User: I'd like to understand what makes a nanobody suit one particular target, the IrrE N-terminal-like domain-containing protein. Here are the two chains.
Target: MKFVIRDLVKQLCKKYNTNNPYELADYLKINILNWDLHEEINGFYKYEKRNRFIVINNNLSPSMQRTVCAHELGHAILHTHANTPFLRKNTFFSVDKLEIEANTFAALLLIDDTTINLGDTKACIAYKNNIPVELLEFYTFY
Starting nanobody: QVQLVESGGGLVQPGRSLRLSCAASGYDVSINPMAWYRQAPGKQRELVASIFSFGLTVYADSVKGRFTISRDNGKNTVYLQMNSLKPEDTAVYYCNVESRGYWGQGTQVTVSS

The predicted pose of the binder on its target:
């Protein structure tokens, strides 16, 4: 599955010349909504009546909002009927296959492998890419 | 209940073409991922091609440039166009609901002189 997800991310980024999940969502005509959600909910993806929605918790940091956008974009591509909320308690610690896949999509989208040097720590890579360090658990190095 | 029916297999000579069909019911192929897998005798089942949302597709390296996955939303059907067939393409071909693990009966493709 990781090879398939990597290929999809590469195709998207090449087609639209961006790895920005907000720009990709816009090109794909996915509606992004920022709502004040319960603090336990990071966001969710919803498909309804031929419309696609990414809802992001407005109370998250900008870095986390971007990560949630990438995660929900993963659901839009891979799991159209997965209307499961992205919960704070399960953000990077879930055994759910679909959530693992969405985190893998987000990691492969947001991490620029050209910024990774031999010997870089996970914290350094996370800082360079403006992502939570936990997301690196889903990234495949060479 | 999801039901997937594969068809279009047969015996063909090398270099010829076949078109496989996967008719779906209880599953909307216009918005949901679908995949073709194949299994040769004594080998593990392998991914051949996938189609995702927004028309994104993925192919196994062994079939790139020869096979094309597509769908007809009006018929709720996914196709695998197989051109320039080789003896190593001989297998039972299955369509599958991506990430769900549901399998049909498959359709036999045999490429032989």
């Amino acid at each position: 599955m990781k090879f398939v997800i990597r290929d999809l991310v590469k195709q998207l980024c090449k087609k639209y010349n961006t790895n920005n999940p907000y720009e990709l969502a816009d090109y794909l005509k996915i509606n992004i909504l920022n709502w004040d959600l319960h603090e336990e909910i990071n966001g969710f993806y919803k498909y309804e009546k031929r419309n696609r929605f990414i809802v992001i918790n407005n109370n998250l940091s900008p870095s986390m909002q971007r990560t949630v956008c990438a995660h929900e974009l993963g659901h839009a591509i891979l799991h159209t009927h997965a209307n499961t909320p992205f919960l704070r308690k399960n953000t990077f610690f879930s055994v759910d296959k679909l959530e693992i896949e969405a985190n893998t999509f987000a990691a492969l989208l947001l991490i620029d492998d050209t910024t990774i040097n031999l010997g870089d720590t996970k914290a350094c890579i996370a800082y360079k890419n403006n992502i939570p360090v936990e997301l690196l658990e889903f990234y495949t190095f060479y | 209940q999801v039901q997937l029916v594969e068809s279009g297999g047969g015996l063909v000579q090398p270099g010829r073409s076949l078109r496989l069909s996967c008719a779906a019911s209880g599953y909307d192929v216009s918005i949901n991922p679908m995949a073709w897998y194949r299994q040769a005798p004594g080998k593990q089942r392998e991914l051949v091609a996938s189609i995702f949302s927004f028309g994104l597709t993925v192919y196994a390296d062994s079939v790139k440039g020869r096979f094309t996955i597509s769908r007809d939303n009006g018929k709720n059907t996914v196709y695998l166009q197989m051109n320039s067939l080789k003896p190593e393409d001989t297998a039972v071909y299955y369509c599958n609901v991506e990430s769900r693990g549901y399998w049909g009966q498959g359709t036999q493709v045999t490429v032989s002189s």
How does the starting design sit?

Model: Residues are numbered sequentially along each chain, not by an antibody scheme. Nothing here has been made or tested in a laboratory: the structures are modelled, and every binding effect is a prediction.

In the model, the first two binding loops do most of the work. In the first, Ile31 packs against the target's Tyr47, Thr80 and His81, and its backbone hydrogen-bonds to Thr80, while Asn32 hydrogen-bonds to His81. In the second, Phe52 lies on target residues Val4, Leu8 and Leu78; Phe54 covers Leu28, Ile30, Arg52 and Ile77; Leu56 meets Leu8, Leu12 and Ile77; and Val58 sits on Val4, Asp7 and Leu8. Between them, Ser53's side chain hydrogen-bonds to Thr80 and to the backbone of Ala76 and Ile77, and Thr57's backbone bonds to Gln11. So the surface is largely greasy, with charged residues around it.

User: Take that as the reference. The first trial is Ser53Glu + Gly101Asp. What changes?

Model: Ser53 makes the hydrogen bonds just described, while Gly101, in the third loop, has no steady contact. The double swap is predicted to bind more tightly, so both changes carry forward. Glu53 gives up the serine's bonds, forms a salt bridge with the target's Arg52 and rests on Thr80. Opposite charges meeting there probably help. Asp101 still touches nothing steadily, though its share can't be separated out.

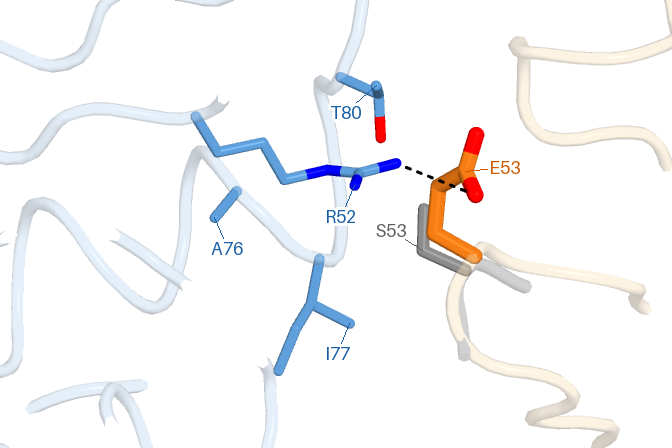
Close-up of Ser53Glu, with the old side chain gray, the new one orange and the target's Arg52, Ala76, Ile77 and Thr80 blue. These views use one predicted model apiece and draw its polar contacts as dashes; the text counts only contacts that most of the models share.

User: Next, Ile31Leu + Asn32Thr + Phe52Leu. These look like mild changes.

Model: All three old residues are in contact: Ile31 with the target's Tyr47, Asn32 with His81, and Phe52 with Val4, Leu8 and Leu78. By the model, the triple variant is much less likely to bind, and the reference stays. It gets no dependable placement, so there are no new contacts to read. One possible factor is that leucine lacks phenylalanine's broad aromatic ring, but the trial doesn't single out any one swap.

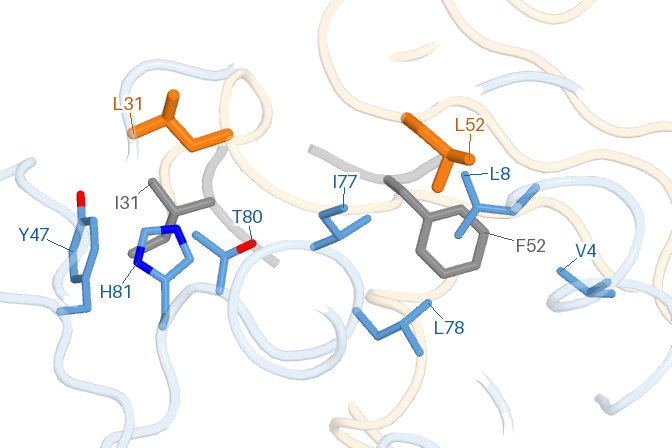
Close-up of Phe52Leu and Ile31Leu beside the target's Val4, Leu8, Tyr47, Ile77, Leu78, Thr80 and His81.

User: What about Tyr27Ser + Asn32Thr + Glu98Arg?

Model: Tyr27, in the first loop, has no steady contact. Asn32 bonds to and packs on the target's His81, and Glu98, in the third loop, only grazes Met1. This variant is predicted to bind far more weakly, so it is dropped. Thr32 actually keeps the His81 contacts, and Arg98 gains packing on Met1 and a salt bridge with the target's Glu101. But the whole binder shifts. Ile31 now meets Arg52 and Thr80, and Glu53 meets Leu28, while Phe54 loses Ile30, Arg52 and Ile77. The new salt bridge may not repay that lost packing.

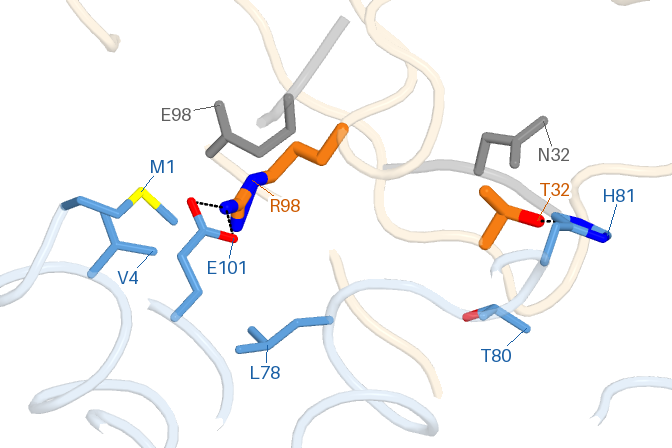
Close-up of Asn32Thr and Glu98Arg beside the target's Met1, Val4, Leu78, Thr80, His81 and Glu101.

User: Then Pro33Asn + Val58Asn, which puts amide side chains at two places.

Model: Pro33 lightly touches the target's Ile77 and Leu78, and Val58 packs on Val4, Asp7 and Leu8. The pair is predicted to bind more weakly, and the reference holds. Yet there are new hydrogen bonds: Asn33's side chain reaches the backbone of Ile77 and Leu78, and Asn58 bonds to Asp7. In exchange, Asn58 gives up Leu8, and so does the neighboring Leu56. Polar groups are probably a poor trade for greasy packing here.

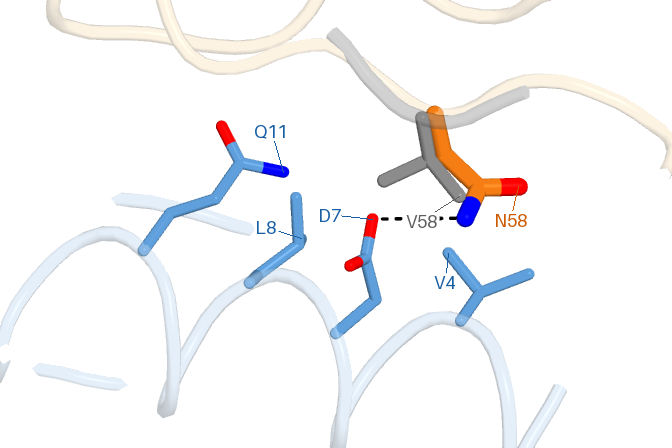
Close-up of Val58Asn beside the target's Val4, Asp7, Leu8 and Gln11.

User: Suppose position 58 stays greasy: Tyr27Phe + Glu53Thr + Val58Ile.

Model: Tyr27 has no steady contact, Glu53 holds its salt bridge with the target's Arg52 and packs on Thr80, and Val58 sits on Val4, Asp7 and Leu8. The model rates this trio much less likely to bind, and it isn't kept. The prediction never settles on a trustworthy arrangement, so the new contacts are unknown. Threonine carries no charge to pair with Arg52, which may be part of the trouble, though the three swaps came together.

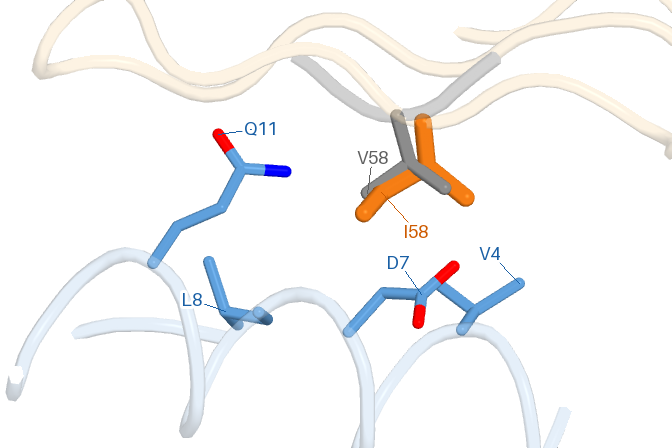
Close-up of Val58Ile beside the target's Val4, Asp7, Leu8 and Gln11.

User: Now Val29Glu + Leu56Ile + Glu98Phe.

Model: Val29, in the first loop, touches nothing steadily. Leu56 packs on the target's Leu8, Gln11 and Leu12, and Glu98 only skims Met1. Together the swaps are predicted to bind more tightly, and all three join the reference. Ile56 keeps the leucine's contacts, and Glu29 remains free of any. Phe98 now packs on Met1, Val4 and Leu78, a greasy patch that likely suits an aromatic ring better than a charge. Elsewhere, Ile31 gains Thr80, the framework's Leu47 gains Val4, and Phe54 trades Ile30, Arg52 and Ile77 for Lys15.

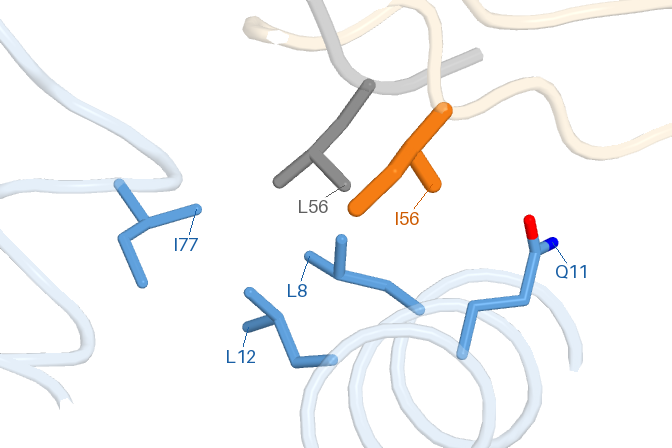
Close-up of Leu56Ile beside the target's Leu8, Gln11, Leu12 and Ile77.

User: With those in place, try Asp28Gln + Ser50Arg + Arg100Lys.

Model: None of the old residues does much: Asp28 brushes the target's Arg50, Ser50 brushes Val4, and Arg100 has no steady contact. Even so, the variant is predicted to bind far more weakly, and the reference is unchanged. Gln28 and Arg50 find no steady partner, and Lys100 only grazes Leu98. The binder moves: Phe52 gains Ile77, Phe54 gains Leu12 and Val58 gains Leu8, but Ile31 loses Thr80, Asn32 loses His81 and Pro33 loses Leu78. A long, charged arginine at position 50, beside greasy Val4, may contribute to the shift.

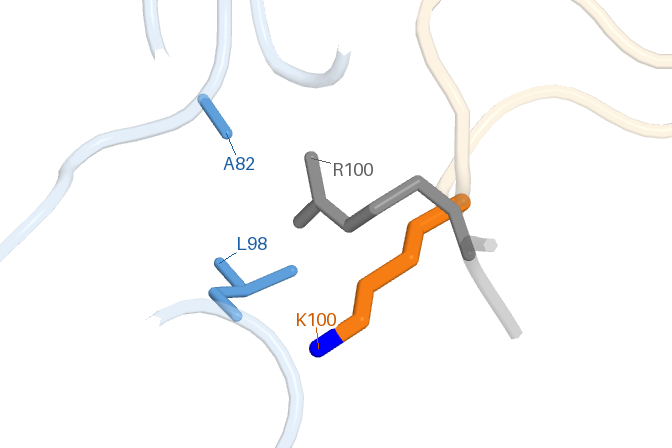
Close-up of Arg100Lys beside the target's Ala82 and Leu98.

User: And Asn32Ser + Tyr59Val?

Model: Asn32 packs on the target's His81, while Tyr59, at the end of the second loop, just reaches Phe3. By the model, this pair is about as likely to bind as the reference, which therefore stays as it is. Ser32 swaps packing on His81 for a hydrogen bond to it, and Val59 still only reaches Phe3. One modest contact replacing another is probably why so little changes.

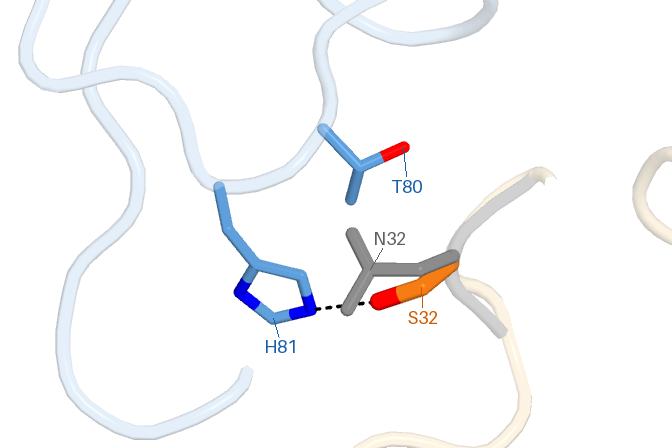
Close-up of Asn32Ser beside the target's Thr80 and His81.

User: How about Glu29Arg + Pro33Leu + Phe54Leu?

Model: Glu29 has no steady contact, Pro33 packs on the target's Leu78, and Phe54 lies on Lys15 and Leu28. The triple swap is predicted to bind far more weakly and goes no further. The model offers no reliable placement, so what the new side chains do is unknown. The old contacts alone don't show which change matters most.

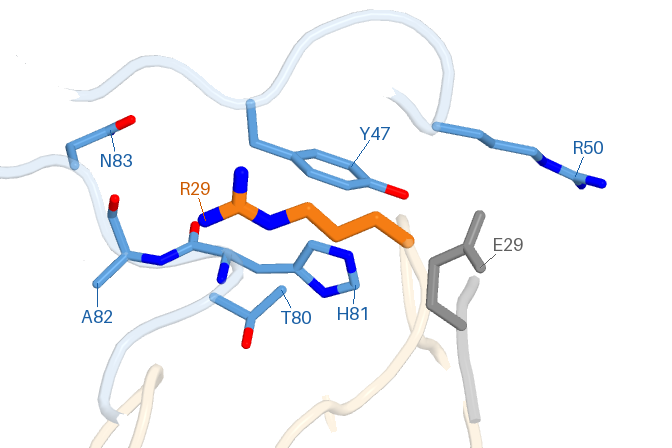
Close-up of Glu29Arg, laid onto the earlier design's pose, beside the target's Tyr47, Arg50, Thr80, His81, Ala82 and Asn83.

User: Consider Glu53Asn + Arg100Lys, then.

Model: Glu53 packs on the target's Leu28 and pairs with Arg52, and Arg100 touches nothing steadily. This variant is much less likely to bind, by the model, so Glu53 and Arg100 remain. Asn53 just meets Arg52, and Lys100 stays without contact. Some compensation appears: the binder's Asp28 pairs with the target's Arg50, Ile31 reaches Tyr47, and Phe54 bonds to Lys15 through its backbone while losing its packing there. Asparagine is neutral, so it can't replace the salt bridge, which is the likeliest reason for the drop.

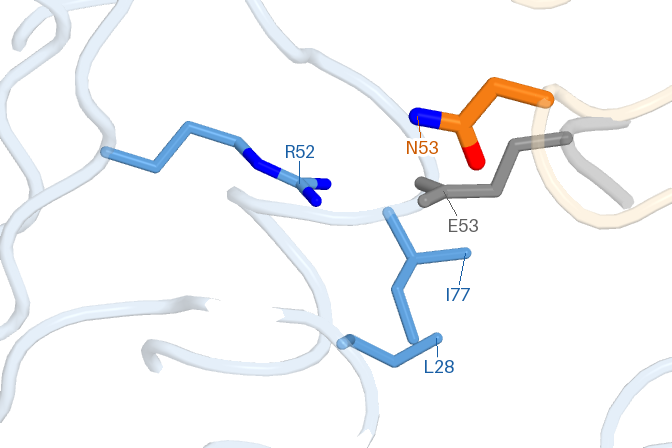
Close-up of Glu53Asn beside the target's Leu28, Arg52 and Ile77.

User: The target's Asp7 is acidic. Does Glu29Gln + Asn32Thr + Val58Lys exploit that?

Model: Before the swaps, Glu29 is free of contacts, Asn32 packs on the target's His81, and Val58 covers Phe3, Val4 and Asp7. The prediction is for far weaker binding, and the reference stands. Lys58 does form a salt bridge with Asp7, but it no longer packs on Phe3 or Val4, and Phe52 loses Leu78. Thr32 hydrogen-bonds to His81, Asp28's backbone does too, and Ile31 gains Tyr47. One new charge pair probably doesn't make up for the lost greasy packing.

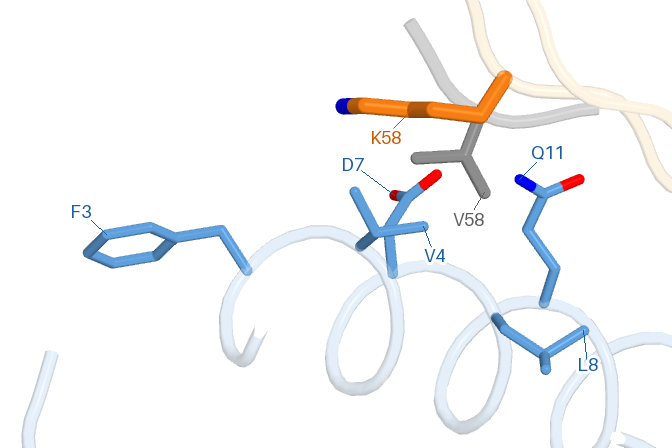
Close-up of Val58Lys beside the target's Phe3, Val4, Asp7, Leu8 and Gln11.

User: Moving to the third loop: Asn32Ile + Ser99Lys.

Model: Asn32 packs on the target's His81, and Ser99 hydrogen-bonds to Glu101. The pair is predicted to bind far more weakly, so neither swap is kept. Ile32 still packs on His81. Lys99 loses the bond to Glu101 and lands on Met1 and Lys97, bringing two positive charges close together. That repulsion is a plausible cause, though Ile32 may also play a part.

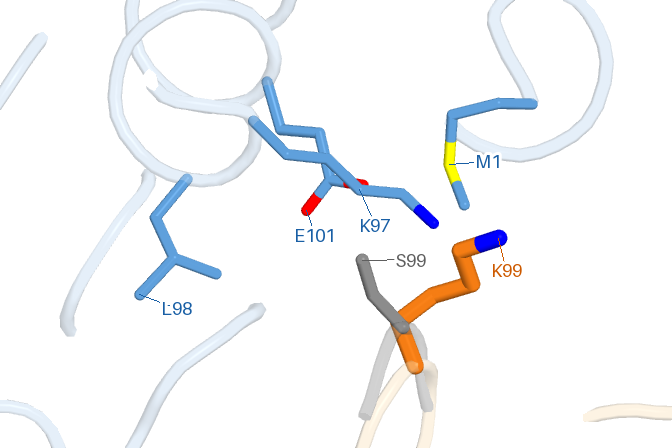
Close-up of Ser99Lys beside the target's Met1, Lys97, Leu98 and Glu101.

User: What if the ring at 54 gets bigger: Glu29Asp + Phe54Trp + Val58Lys?

Model: Glu29 is without contacts, Phe54 packs on the target's Lys15 and Leu28, and Val58 on Phe3, Val4 and Asp7. By the model this combination is much less likely to bind, and the reference survives. No believable placement emerges, so tryptophan's own effect can't be judged. Lysine in place of Val58 again puts a charge where a greasy side chain had been packing, which may be enough to hurt.

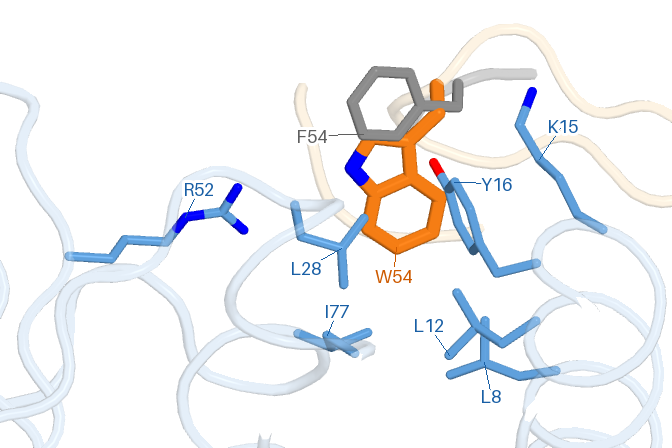
Close-up of Phe54Trp beside the target's Leu8, Leu12, Lys15, Tyr16, Leu28, Arg52 and Ile77.

User: Go the other way: Ser50Ala + Phe54Gly + Thr57Ile.

Model: Ser50 brushes the target's Val4, Phe54 packs on Lys15 and Leu28, and Thr57 bonds to Gln11 through its backbone. The trio is predicted to bind more tightly, and all three swaps enter the reference. Ala50 has no steady contact, Gly54 now hydrogen-bonds to Lys15 through its backbone, and Ile57 keeps the backbone bond to Gln11. The contacts don't really explain the gain, since a whole aromatic side chain has gone, and no swap can be credited alone.

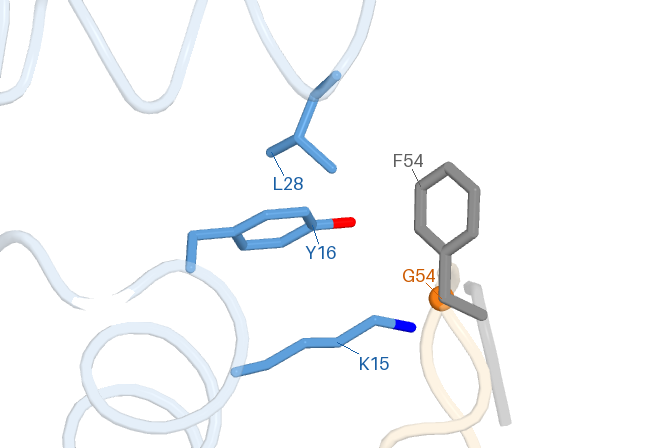
Close-up of Phe54Gly beside the target's Lys15, Tyr16 and Leu28.

User: From there, Tyr27Glu + Tyr59Arg + Arg100Tyr.

Model: Tyr27 now packs on the target's His81, Tyr59 grazes Phe3, and Arg100 is free. The outcome is level: predicted binding is about as tight as before, so the reference isn't replaced. That happens despite many new contacts. Tyr100 packs on Leu87, Phe92 and Phe93 and bonds to Leu87's backbone, Glu27 packs on Phe86, Val2 meets Phe86 and Leu87, and Glu29 bonds to His81. Arg59 still only grazes Phe3. Why these additions bring no gain isn't clear from the contacts.

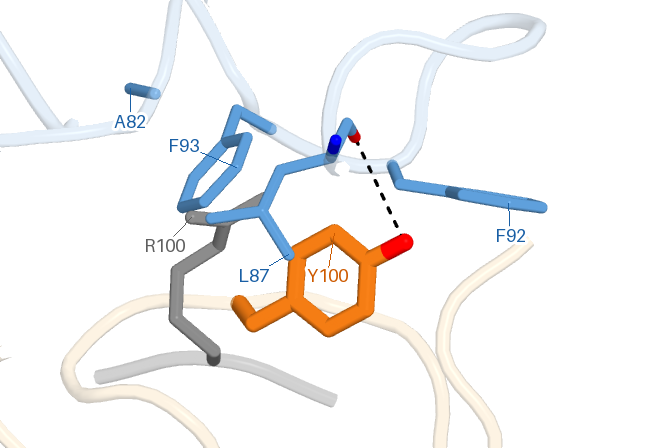
Close-up of Arg100Tyr beside the target's Ala82, Leu87, Phe92 and Phe93.

User: Next is Glu29Val + Glu53Ser + Ile56Leu, which restores three starting residues.

Model: Glu29 makes no steady contact, Glu53 packs on the target's Leu28 and pairs with Arg52, and Ile56 packs on Leu8, Gln11 and Leu12. The reversal is predicted to bind far more weakly, so the current residues stay. With no trustworthy placement, the new contacts can't be described. Losing the negative charge opposite Arg52 is a likely contributor, but the other two reversals may matter as well.

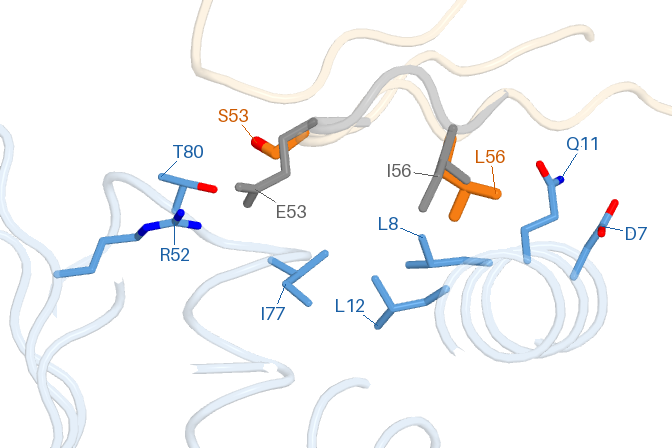
Close-up of Ile56Leu and Glu53Ser, laid onto the earlier design's pose, beside the target's Asp7, Leu8, Gln11, Leu12, Arg52, Ile77 and Thr80.

User: And Ala50Leu + Phe52Leu + Phe98Tyr?

Model: Ala50 has no steady contact, Phe52 packs on the target's Val4, Leu8 and Leu78, and Phe98 on Met1, Val4 and Leu78. The model makes this set much less likely to bind, and it is set aside. Leu50 barely reaches Val4, and Leu52 keeps only Leu8. Tyr98 holds Met1 and Leu78, loses Val4, and gains packing and a hydrogen bond with Glu101; Asn32's backbone also bonds to Thr80. The smaller, non-aromatic side chain at 52 probably covers the greasy patch less well.

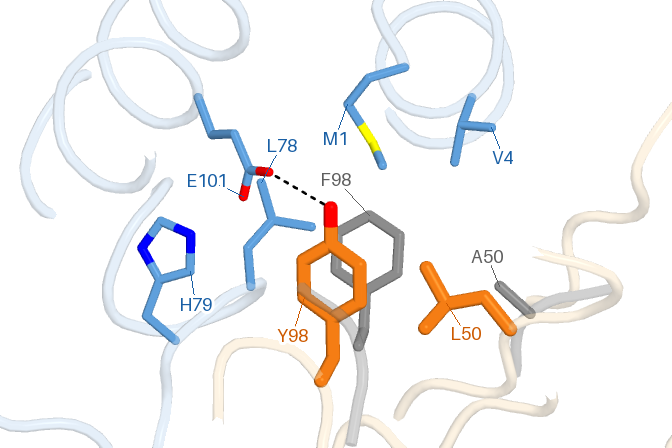
Close-up of Phe98Tyr and Ala50Leu beside the target's Met1, Val4, Leu78, His79 and Glu101.

User: Now Gly54Tyr + Gly55Met + Phe98Leu.

Model: Gly54's backbone bonds to the target's Lys15, Gly55 touches nothing steadily, and Phe98 packs on Met1, Val4 and Leu78. This trial is predicted to bind far more weakly, and the reference remains. The binder shifts: Tyr54 packs on Arg52, Met55 finds no partner, and Leu98 keeps only Met1. Glu53 leaves Arg52 and Leu28 for His81, and Ile56 loses Leu8. Two bulky side chains replacing glycines may force that rearrangement.

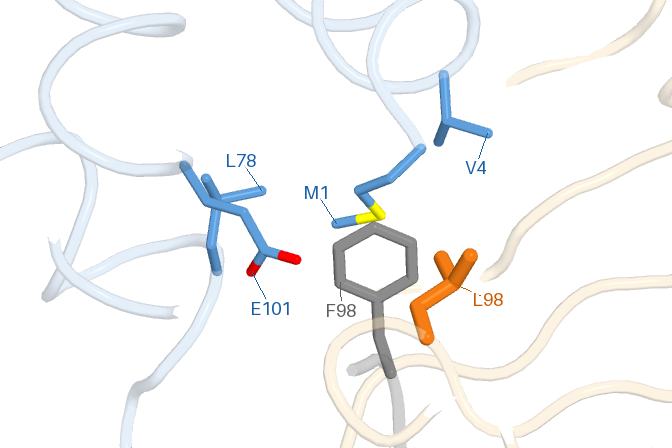
Close-up of Phe98Leu beside the target's Met1, Val4, Leu78 and Glu101.

User: So which design stands as the best, and how does it compare with the start?

Model: It is the one reached with Ser50Ala + Phe54Gly + Thr57Ile, which also carries Val29Glu, Ser53Glu, Leu56Ile, Glu98Phe and Gly101Asp. It is predicted to bind far more tightly than the starting design, and the model is confident of its interface.
Best design: QVQLVESGGGLVQPGRSLRLSCAASGYDESINPMAWYRQAPGKQRELVAAIFEGGIIVYADSVKGRFTISRDNGKNTVYLQMNSLKPEDTAVYYCNVFSRDYWGQGTQVTVSS

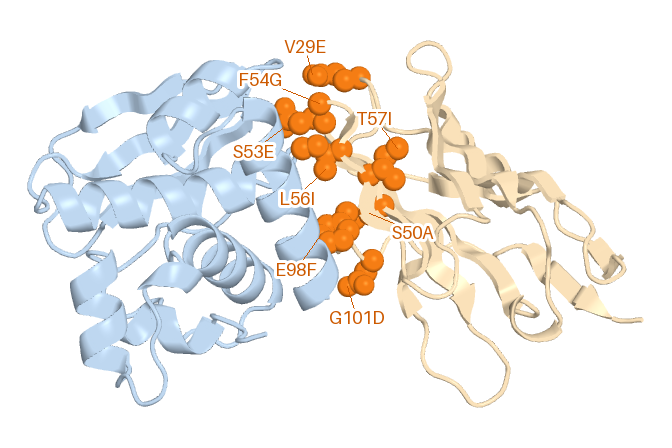
The whole final complex, with the target pale blue, the binder pale orange and the side chains that differ from the start shown as orange spheres.

User: What does this target seem to want from a binder?

Model: The predictions favor a greasy core with a well-placed negative charge beside it. In the binder, Phe52 and Phe98 cover the target's Val4 and Leu78, with Phe52 also on Leu8 and Phe98 on Met1. Leucine at either position appears only in losing sets, so aromatic rings look preferable. Val58 belongs to the same core: asparagine, isoleucine and lysine there all come with weaker predicted binding, though always alongside other swaps. Position 56 wants a greasy side chain against Leu8 and Leu12; isoleucine is in the best design, but its edge over leucine is never isolated.

At 53, glutamate is favored for its salt bridge with the target's Arg52. Every set that replaces it with a neutral residue does far worse. Ser99 is worth keeping for its bond to Glu101, and a lysine there risks repulsion from Lys97.

Small residues look safer at 50 and 54, though the evidence is shared with partner swaps. At 57 the useful contact comes from the backbone, so the side chain has some freedom. Position 32 seems to accept serine. Glu29 is a puzzle: it is in the best design, and every set that replaces it does far worse, yet it has no steady contact to explain why.

What to avoid, by these predictions, is giving up greasy packing for an extra hydrogen bond or salt bridge, removing the charge opposite Arg52, or crowding the second loop with bulk.